Side-chain swaps in a minibinder against arsenate reductase

The target was arsenate reductase from an unclassified Candidatus Omnitrophota, possibly a single domain of it: MEKITIYQKPTCTTCKEVYQILKETNTDFDAVDYFTDPIPKAKLRELIQKLGLPVEELIRKKDQLFGDLRLGEKKLTEGQWLDLLAIYPDLLVRPIVEKGDKAIVARPARKIREFLMPAVSTEIPESGATHNLPAGQAGAQSATDGLIVDR

The starting binder had 69 residues: SKEKIEKYLKILEYYFSELLKEFRKKGKSLDHIEKMYKNARKFIKSGDSESVEDLIELLLEMAEALAAQ

Modelled complex:
Amino acid sequence: MEKITIYQKPTCTTCKEVYQILKETNTDFDAVDYFTDPIPKAKLRELIQKLGLPVEELIRKKDQLFGDLRLGEKKLTEGQWLDLLAIYPDLLVRPIVEKGDKAIVARPARKIREFLMPAVSTEIPESGATHNLPAGQAGAQSATDGLIVDR
Amino acid sequence: SKEKIEKYLKILEYYFSELLKEFRKKGKSLDHIEKMYKNARKFIKSGDSESVEDLIELLLEMAEALAAQ
């Protein structure tokens, strides 16, 4: 199984929601409080590569320091952004979830559900979804009455 | 090395003092700058910084931008 890691600030509402989803789905994962223990620059580079986003997309533009230092007006290099994220972790978007070679910014929190699913489409048998037989291709009944009550 | 780490810490202290002076002059909160300073010191002391010179250049850029406002 691919290792799953959540990079979070525990007081953040979205982080709490994603953490709860990971627990409810019985996902084996590690949690990193990057506010207390900043992510090393090398790991941030790895995460950017897995995210497939430019580093600027990882910056919380509503952060107080972002405004105070007028960071939106600067043309910082990727290395300079990574330096800043390493010493001021509150600037980093959260939560970030890493799974194998991929990562996402799980905002809104429900995006984690799609991310955790296997890459293949589900094989939902029409005739009850519990047989695991190639029963037909008409989709599964609507979730086989197993609606998840989101809290 | 110990000597190199100590040199970088002195340079860091200088640039953060400049940032604090600019924030003070503009009446801005100092908490975020002080937190950055503590994290930067810890980062340098751990020996994990591979681009301390890049960090110092970033601090210079920020100080120059604030002074130009």
């Amino acid at each position: 199984m691919e290792k799953i890691t959540i990079y979070q600030k525990p007081t953040c509402t979205t982080c709490k929601e994603v953490y709860q989803i990971l627990k409810e789905t019985n996902t084996d994962f590690d949690a990193v409080d990057y506010f207390t223990d900043p992510i090393p620059k090398a790991k941030l580079r790895e995460l950017i590569q897995k995210l497939g986003l430019p580093v600027e997309e990882l910056i919380r533009k509503k952060d107080q320091l972002f405004g105070d230092l007028r960071l939106g007006e600067k043309k910082l290099t990727e290395g300079q952004w990574l330096d800043l994220l390493a010493i001021y972790p509150d600037l980093l978007v959260r939560p970030i979830v890493e799974k194998g070679d991929k990562a996402i910014v799980a905002r809104p929190a429900r995006k984690i559900r799609e991310f955790l699913m296997p890459a293949v489409s589900t094989e939902i048998p029409e005739s009850g979804a519990t047989h695991n037989l190639p029963a037909g291709q008409a989709g599964a009944q609507s979730a086989t009455d197993g609606l998840i009550v989101d809290r | 090395s110990k000597e190199k780490i100590e040199k970088y810490l002195k340079i860091l202290e200088y640039y953060f003092s400049e940032l604090l002076k600019e924030f003070r002059k503009k009446g801005k909160s100092l908490d975020h700058i002080e937190k950055m300073y503590k994290n930067a010191r810890k980062f340098i002391k751990s020996g994990d910084s591979e681009s301390v010179e890049d960090l110092i250049e970033l601090l210079l850029e920020m100080a120059e931008a604030l002074a130009a406002q």

The binder's three helices faced a mostly helical site, where target L65, L69, L76, L84, I87 and Y88 offered nonpolar surface among the charged K41, D68, K74 and D83. None of these binders was made or assayed, so every structure and outcome is a computed prediction. Swaps always refer to the binder.

The first variant was L58E/E61R. L58 lay against target L76 and L84, while E61 grazed target K74 and Q80. Predicted affinity was lower, and no reliable pose emerged. Burying a carboxylate between leucines was the likely cost, though arginine near a lysine may have contributed.

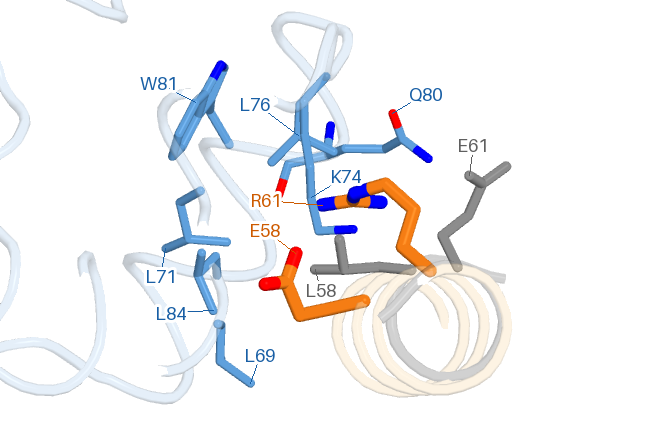
L58E/E61R on the earlier pose near target K74, L76 and L84, with old side chains gray, new ones orange and target residues blue. Only one of the repeated predictions is pictured each time, with dashes for its possible hydrogen bonds; a bond that most other predictions lack is treated as absent in the text.

H32Y/N39D/L58D/L66I replaced H32, hydrogen-bonded to target Y88; N39, bonded to the target's I87 backbone; L58 again; and the marginal L66. Predicted affinity fell sharply, with no dependable pose. Aspartate probably suited neither the leucine patch nor a position donating a hydrogen bond.

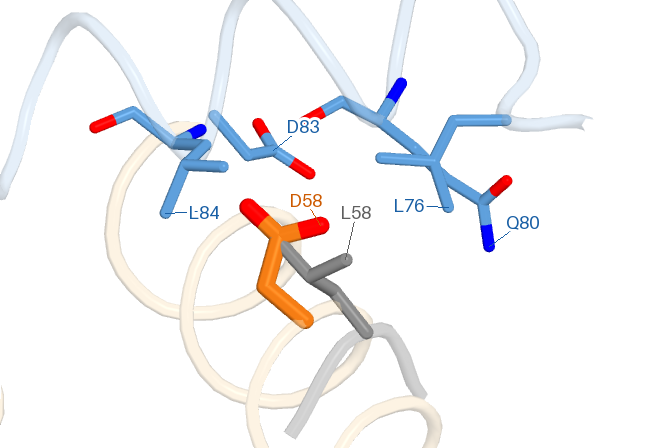
L58D on the earlier pose, near target L76 and L84.

In K42I/L55I, K42 had no regular partner and L55 rested on target D83 and I87. Predicted affinity dropped, and the pose was uncertain. Isoleucine branches close to the backbone and may have fitted position 55 poorly.

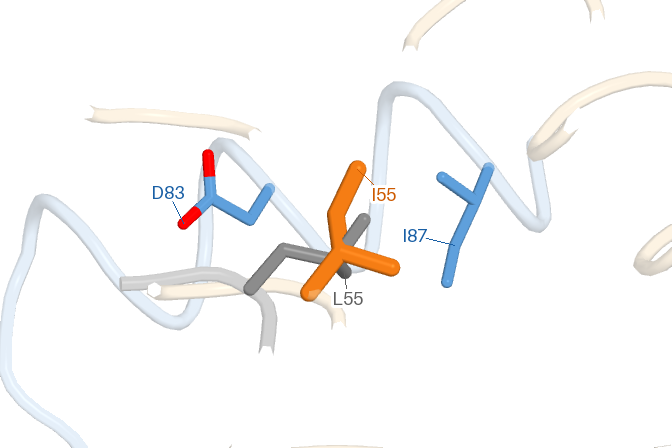
L55I beside target D83 and I87.

H32W/K45R/D54E/A65D came next. H32 touched target L65 and Y88, K45 was free, D54 sat near the like-charged target D83, and A65 brushed target K74. Predicted affinity was much higher, and this became the running best. W32 added contact with target F35, E54 formed a salt bridge with target K41, and D65 formed one with K74. Binder S51 also bonded to K41. Charge pairing and a larger ring plausibly helped, although no swap was isolated.

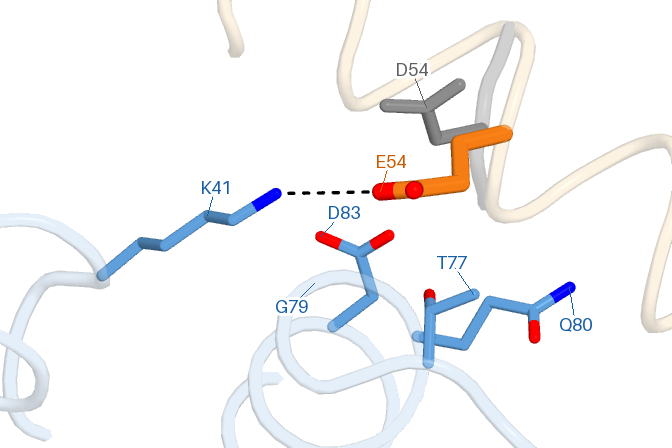
D54E among target K41, G79, Q80 and D83.

N39Q/E61M changed N39, which touched target I87, and the then unpartnered E61. The result was a much lower predicted affinity. M61 met target K74 and L76, but the pose moved, and binder A40 and F43 lost contacts around target I87 and A86. That loosening of the second helix may have outweighed the gain.

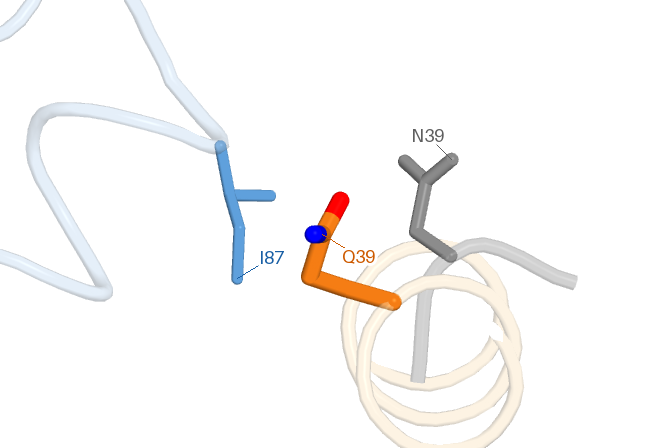
N39Q near target I87, with the old binder laid onto the new pose.

F23Y/W32Y altered F23, which leaned on target L65, and W32, which met target F35, L65 and Y88. Predicted affinity rose, giving a new running best. Y23 hydrogen-bonded to target D68, while Y32 made no persistent contact. A hydroxyl donating to a carboxylate was the more visible explanation.

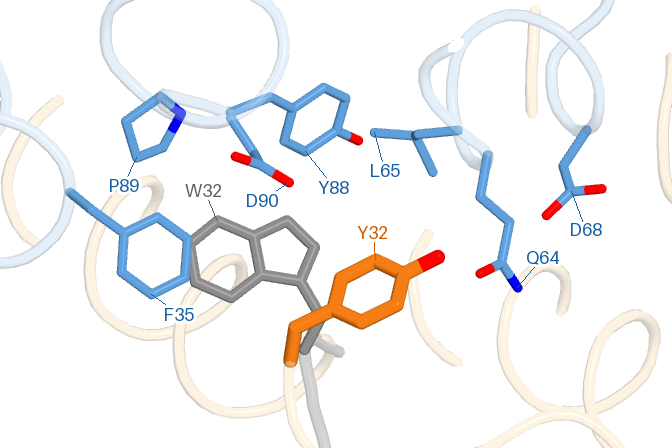
W32Y near target F35, L65, Y88 and D90.

In L19A/K35Y/L58Q, L19 skimmed target L69, K35 bonded to the target's F35 backbone, and L58 covered target L76 and L84. Predicted affinity was far lower, and the binder could not be placed reliably. Even a neutral polar residue seemed unwelcome at 58, though the other swaps could share the blame.

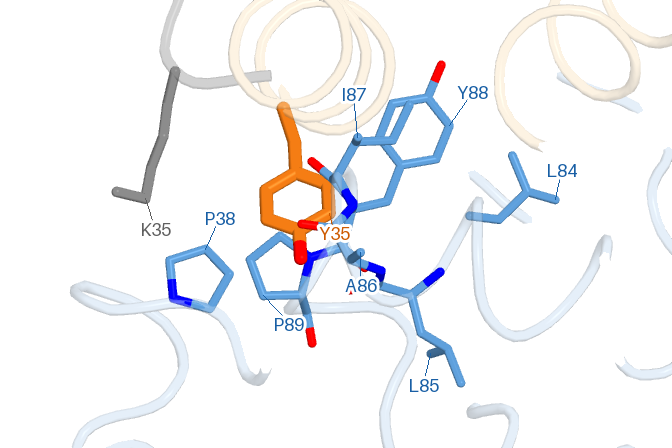
K35Y on the earlier pose, near target P38, I87 and Y88.

D31R/Y32W/M36I replaced D31 and Y32, neither steadily engaged, and M36, which touched target L65 and Y88. Predicted affinity fell steeply. I36 met target I87 and Y88, R31 and W32 found no partner, and binder K26 lost its salt bridge to target D68. The bulkier ring may have disturbed the neighboring contacts.

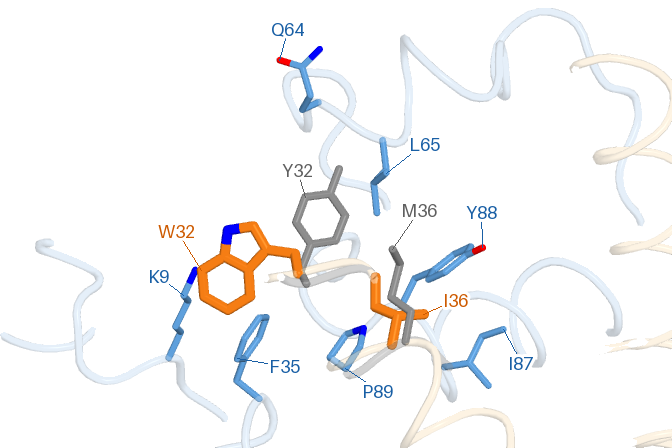
Y32W/M36I near target F35, L65, I87 and Y88.

Y15Q/Y23F/A40I/S51V changed residues hydrogen-bonded to target Y88 (Y15), D68 (Y23) and K41 (S51), along with A40, which lay against target I87. A large drop in predicted affinity followed, without a credible pose. Losing those hydroxyls or crowding I87 could each explain it.

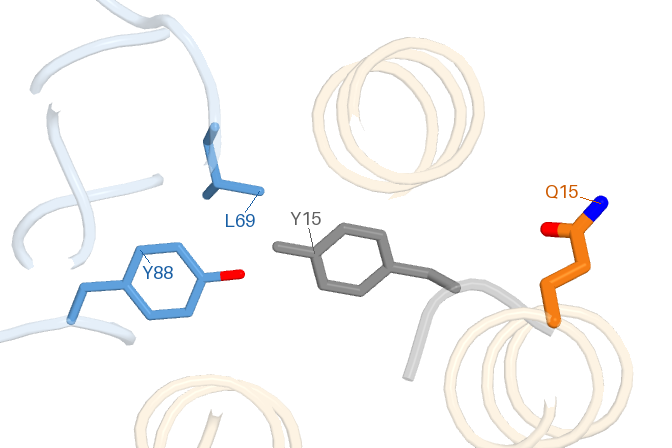
Y15Q on the earlier pose, near target L69 and Y88.

In E3M/M36I/F43Y, E3 was free, M36 touched target L65 and Y88, and F43 covered target D83, A86 and I87. Predicted affinity was higher, and the variant became the running best. Y43 kept the ring's contacts and added a hydrogen bond to D83, a plausible source of the gain. I36 met I87 and Y88, and its presence here suggested that it had not caused the earlier loss by itself. Y32 now lay against target F35, L65, P89 and D90, bonding to the D90 backbone.

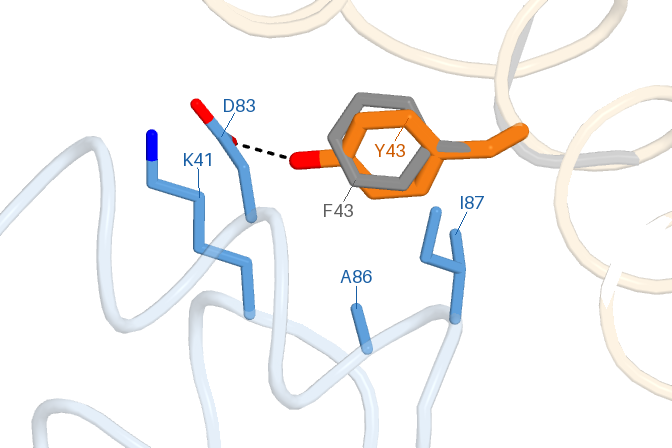
F43Y beside target K41, D83, A86 and I87.

Y32N/I36L/E54R/E61R altered that tyrosine, its neighbor I36, and the glutamates now paired with target K41 and K74. Predicted affinity sank markedly. N32 only grazed target Y88, while L36 kept the isoleucine's partners. R54 paired with target D83 but faced the positive target K41 and R45, and R61 lost K74. Charge reversal and the missing ring probably both hurt.

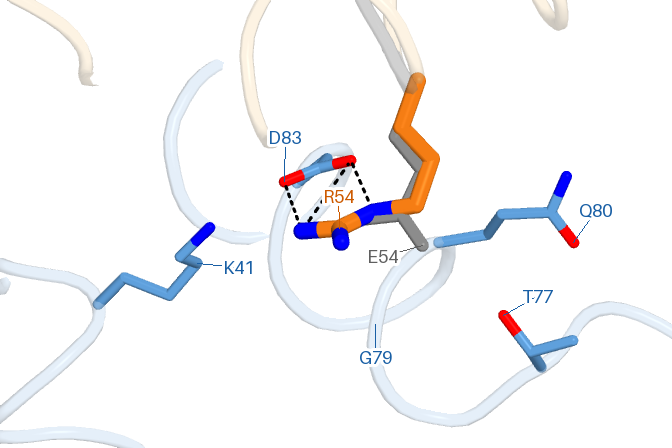
E54R among target K41, Q80 and D83.

I36L/S51N/E57D/E61M replaced I36, on target I87 and Y88; S51, bonded to target K41; the free E57; and E61, paired with target K74. Predicted affinity was much lower. The pose shifted, L36 and M61 made only glancing contact, N51 lost K41, and binder Y23 and K26 released target D68. Losing polar anchors at both ends of the site was the likely cause.

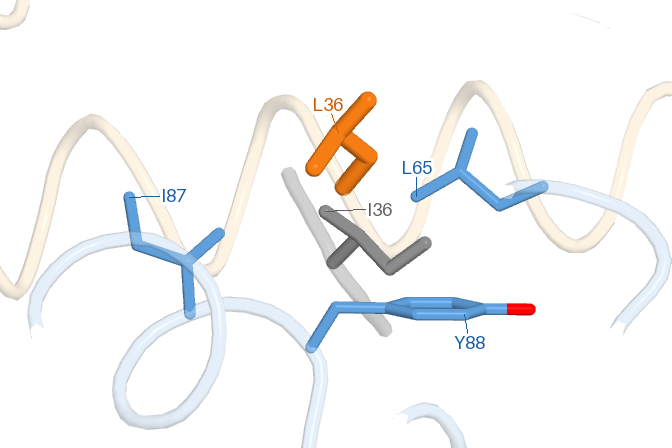
I36L near target L65, I87 and Y88.

S29R/Y32W changed an unengaged loop serine and the tyrosine bonded to the target's D90 backbone. Predicted affinity dropped heavily. R29 found no partner, and W32 touched only target L65 and Y88 as the pose moved and Y23 and K26 left target D68. Tryptophan apparently could not reproduce the tyrosine's fit.

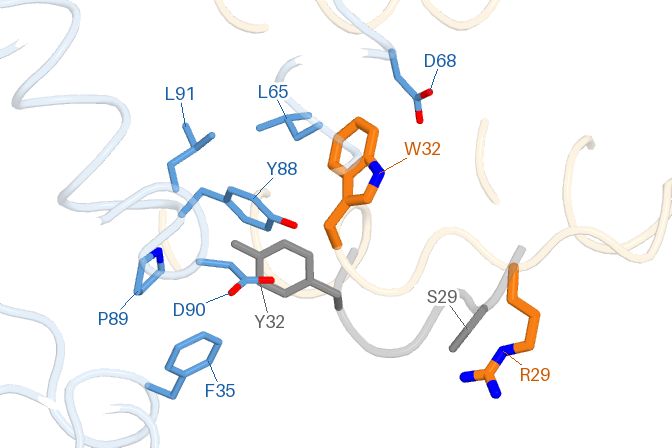
S29R/Y32W near target F35, L65, Y88 and D90.

Y32W/E64K combined the same ring swap with a change at E64, which had no steady partner. Again predicted affinity was far lower. W32 retained only target L65, and the displaced binder lost the same bonds to target D68. The shared pattern pointed toward tryptophan, since K64 made no lasting contact.

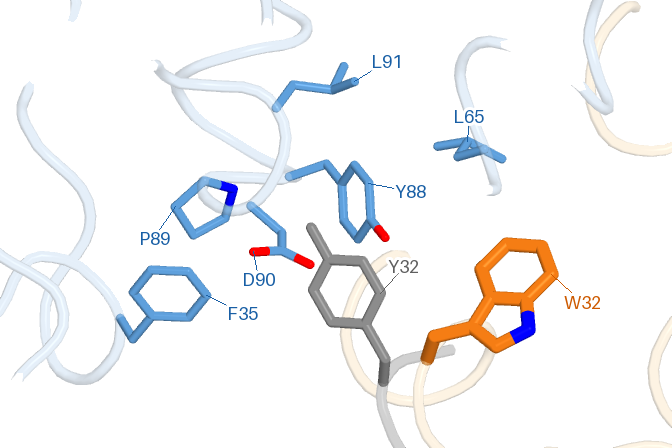
Y32W near target F35, L65, P89 and D90.

In Y15E/L19K/Y32I/L66K, Y15 touched target L69 and Y88, L19 touched target L65, Y32 bonded to target D90, and L66 met L69. Predicted affinity declined greatly. In a shifted pose, E15 and K19 were disengaged, I32 kept only L65, and K66 paired with target D68 as Y23 and K26 left it. That salt bridge seemed poor compensation for the lost nonpolar contact.

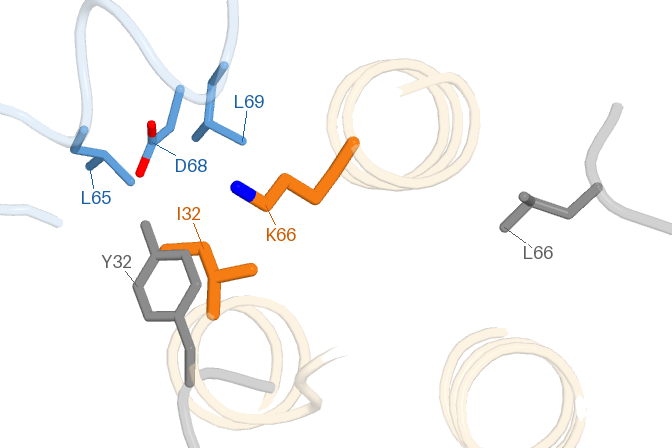
Y32I/L66K near target L65, D68 and L69, with the old binder laid onto the new pose.

I5V/Y32W/S51N changed the unengaged I5 and the residues bonded to target D90 and K41. Predicted affinity came out much lower. W32 again held only target L65, N51 merely brushed target D83, and the bonds to target D68 disappeared as the pose moved. Tryptophan had accompanied a gain when it replaced histidine, but here tyrosine seemed the better fit.

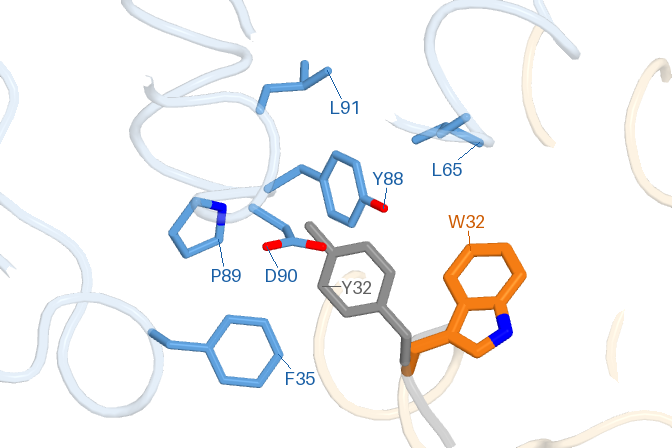
Y32W beside target L65, Y88, P89 and D90.

S29R/E61M replaced the free loop serine and the glutamate paired with target K74. The loss in predicted affinity was large. M61 touched K74 but could not pair with its charge, which probably mattered. Binder K26 also lost target D68, and Y32 lost target F35 and P89, so the contact-free R29 may have had an indirect effect.

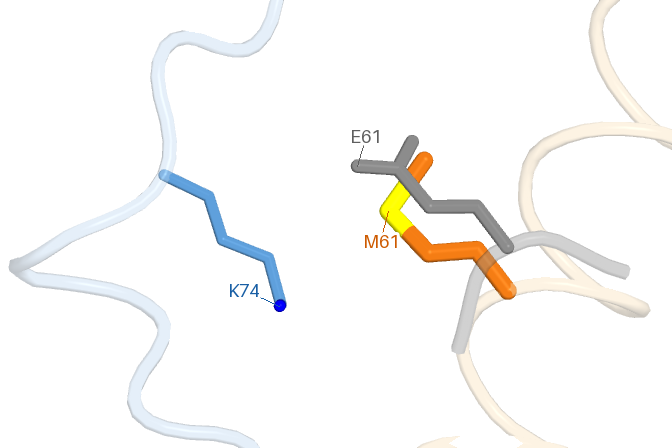
E61M beside target K74.

L19Y/I36K/A40K/L58D altered L19, on target L65; I36 and A40, on target I87; and L58, on target L76 and L84. Predicted affinity was far lower, and no trustworthy pose was found. Charges forced against nonpolar surface were the likely reason.

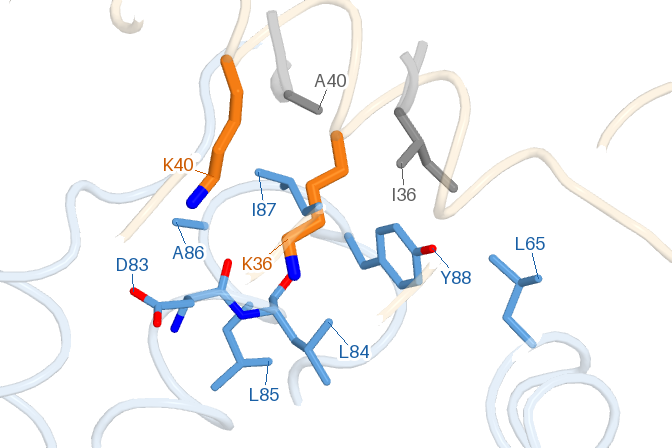
I36K/A40K on the earlier pose, near target L65, I87 and Y88.

The best design overall carried E3M/F23Y/H32Y/M36I/F43Y/K45R/D54E/A65D, with a confidently modelled interface and much higher predicted affinity than the start: SKMKIEKYLKILEYYFSELLKEYRKKGKSLDYIEKIYKNARKYIRSGDSESVEELIELLLEMAEDLAAQ

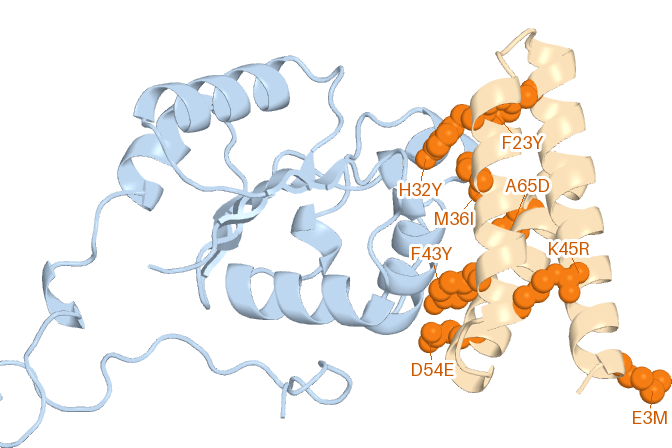
The final complex, target pale blue and binder pale orange, with side chains that differ from the start as orange spheres.

Taken together, the predictions favored a nonpolar center ringed by polar anchors, although swaps always came in groups and individual roles remain inferred. The center used binder L19, I36, A40, L55, L58, M62 and L66 to cover the target's leucines, I87 and Y88. Tyrosines at binder 15, 23, 32 and 43 combined ring contact with hydrogen bonds to target Y88, D68, the D90 backbone and D83, respectively. Binder K35 and N39 bonded to the target backbone.

At the rim, the predictions favored binder lysines at 26 and 28 for target D68, glutamate at 54 and serine at 51 for target K41, and acids at 61 and 65 for target K74. They argued against charged or polar residues in the center, especially at 58, against arginines facing the target's lysines, and against replacing Y32 once it was seated beside target P89 and D90.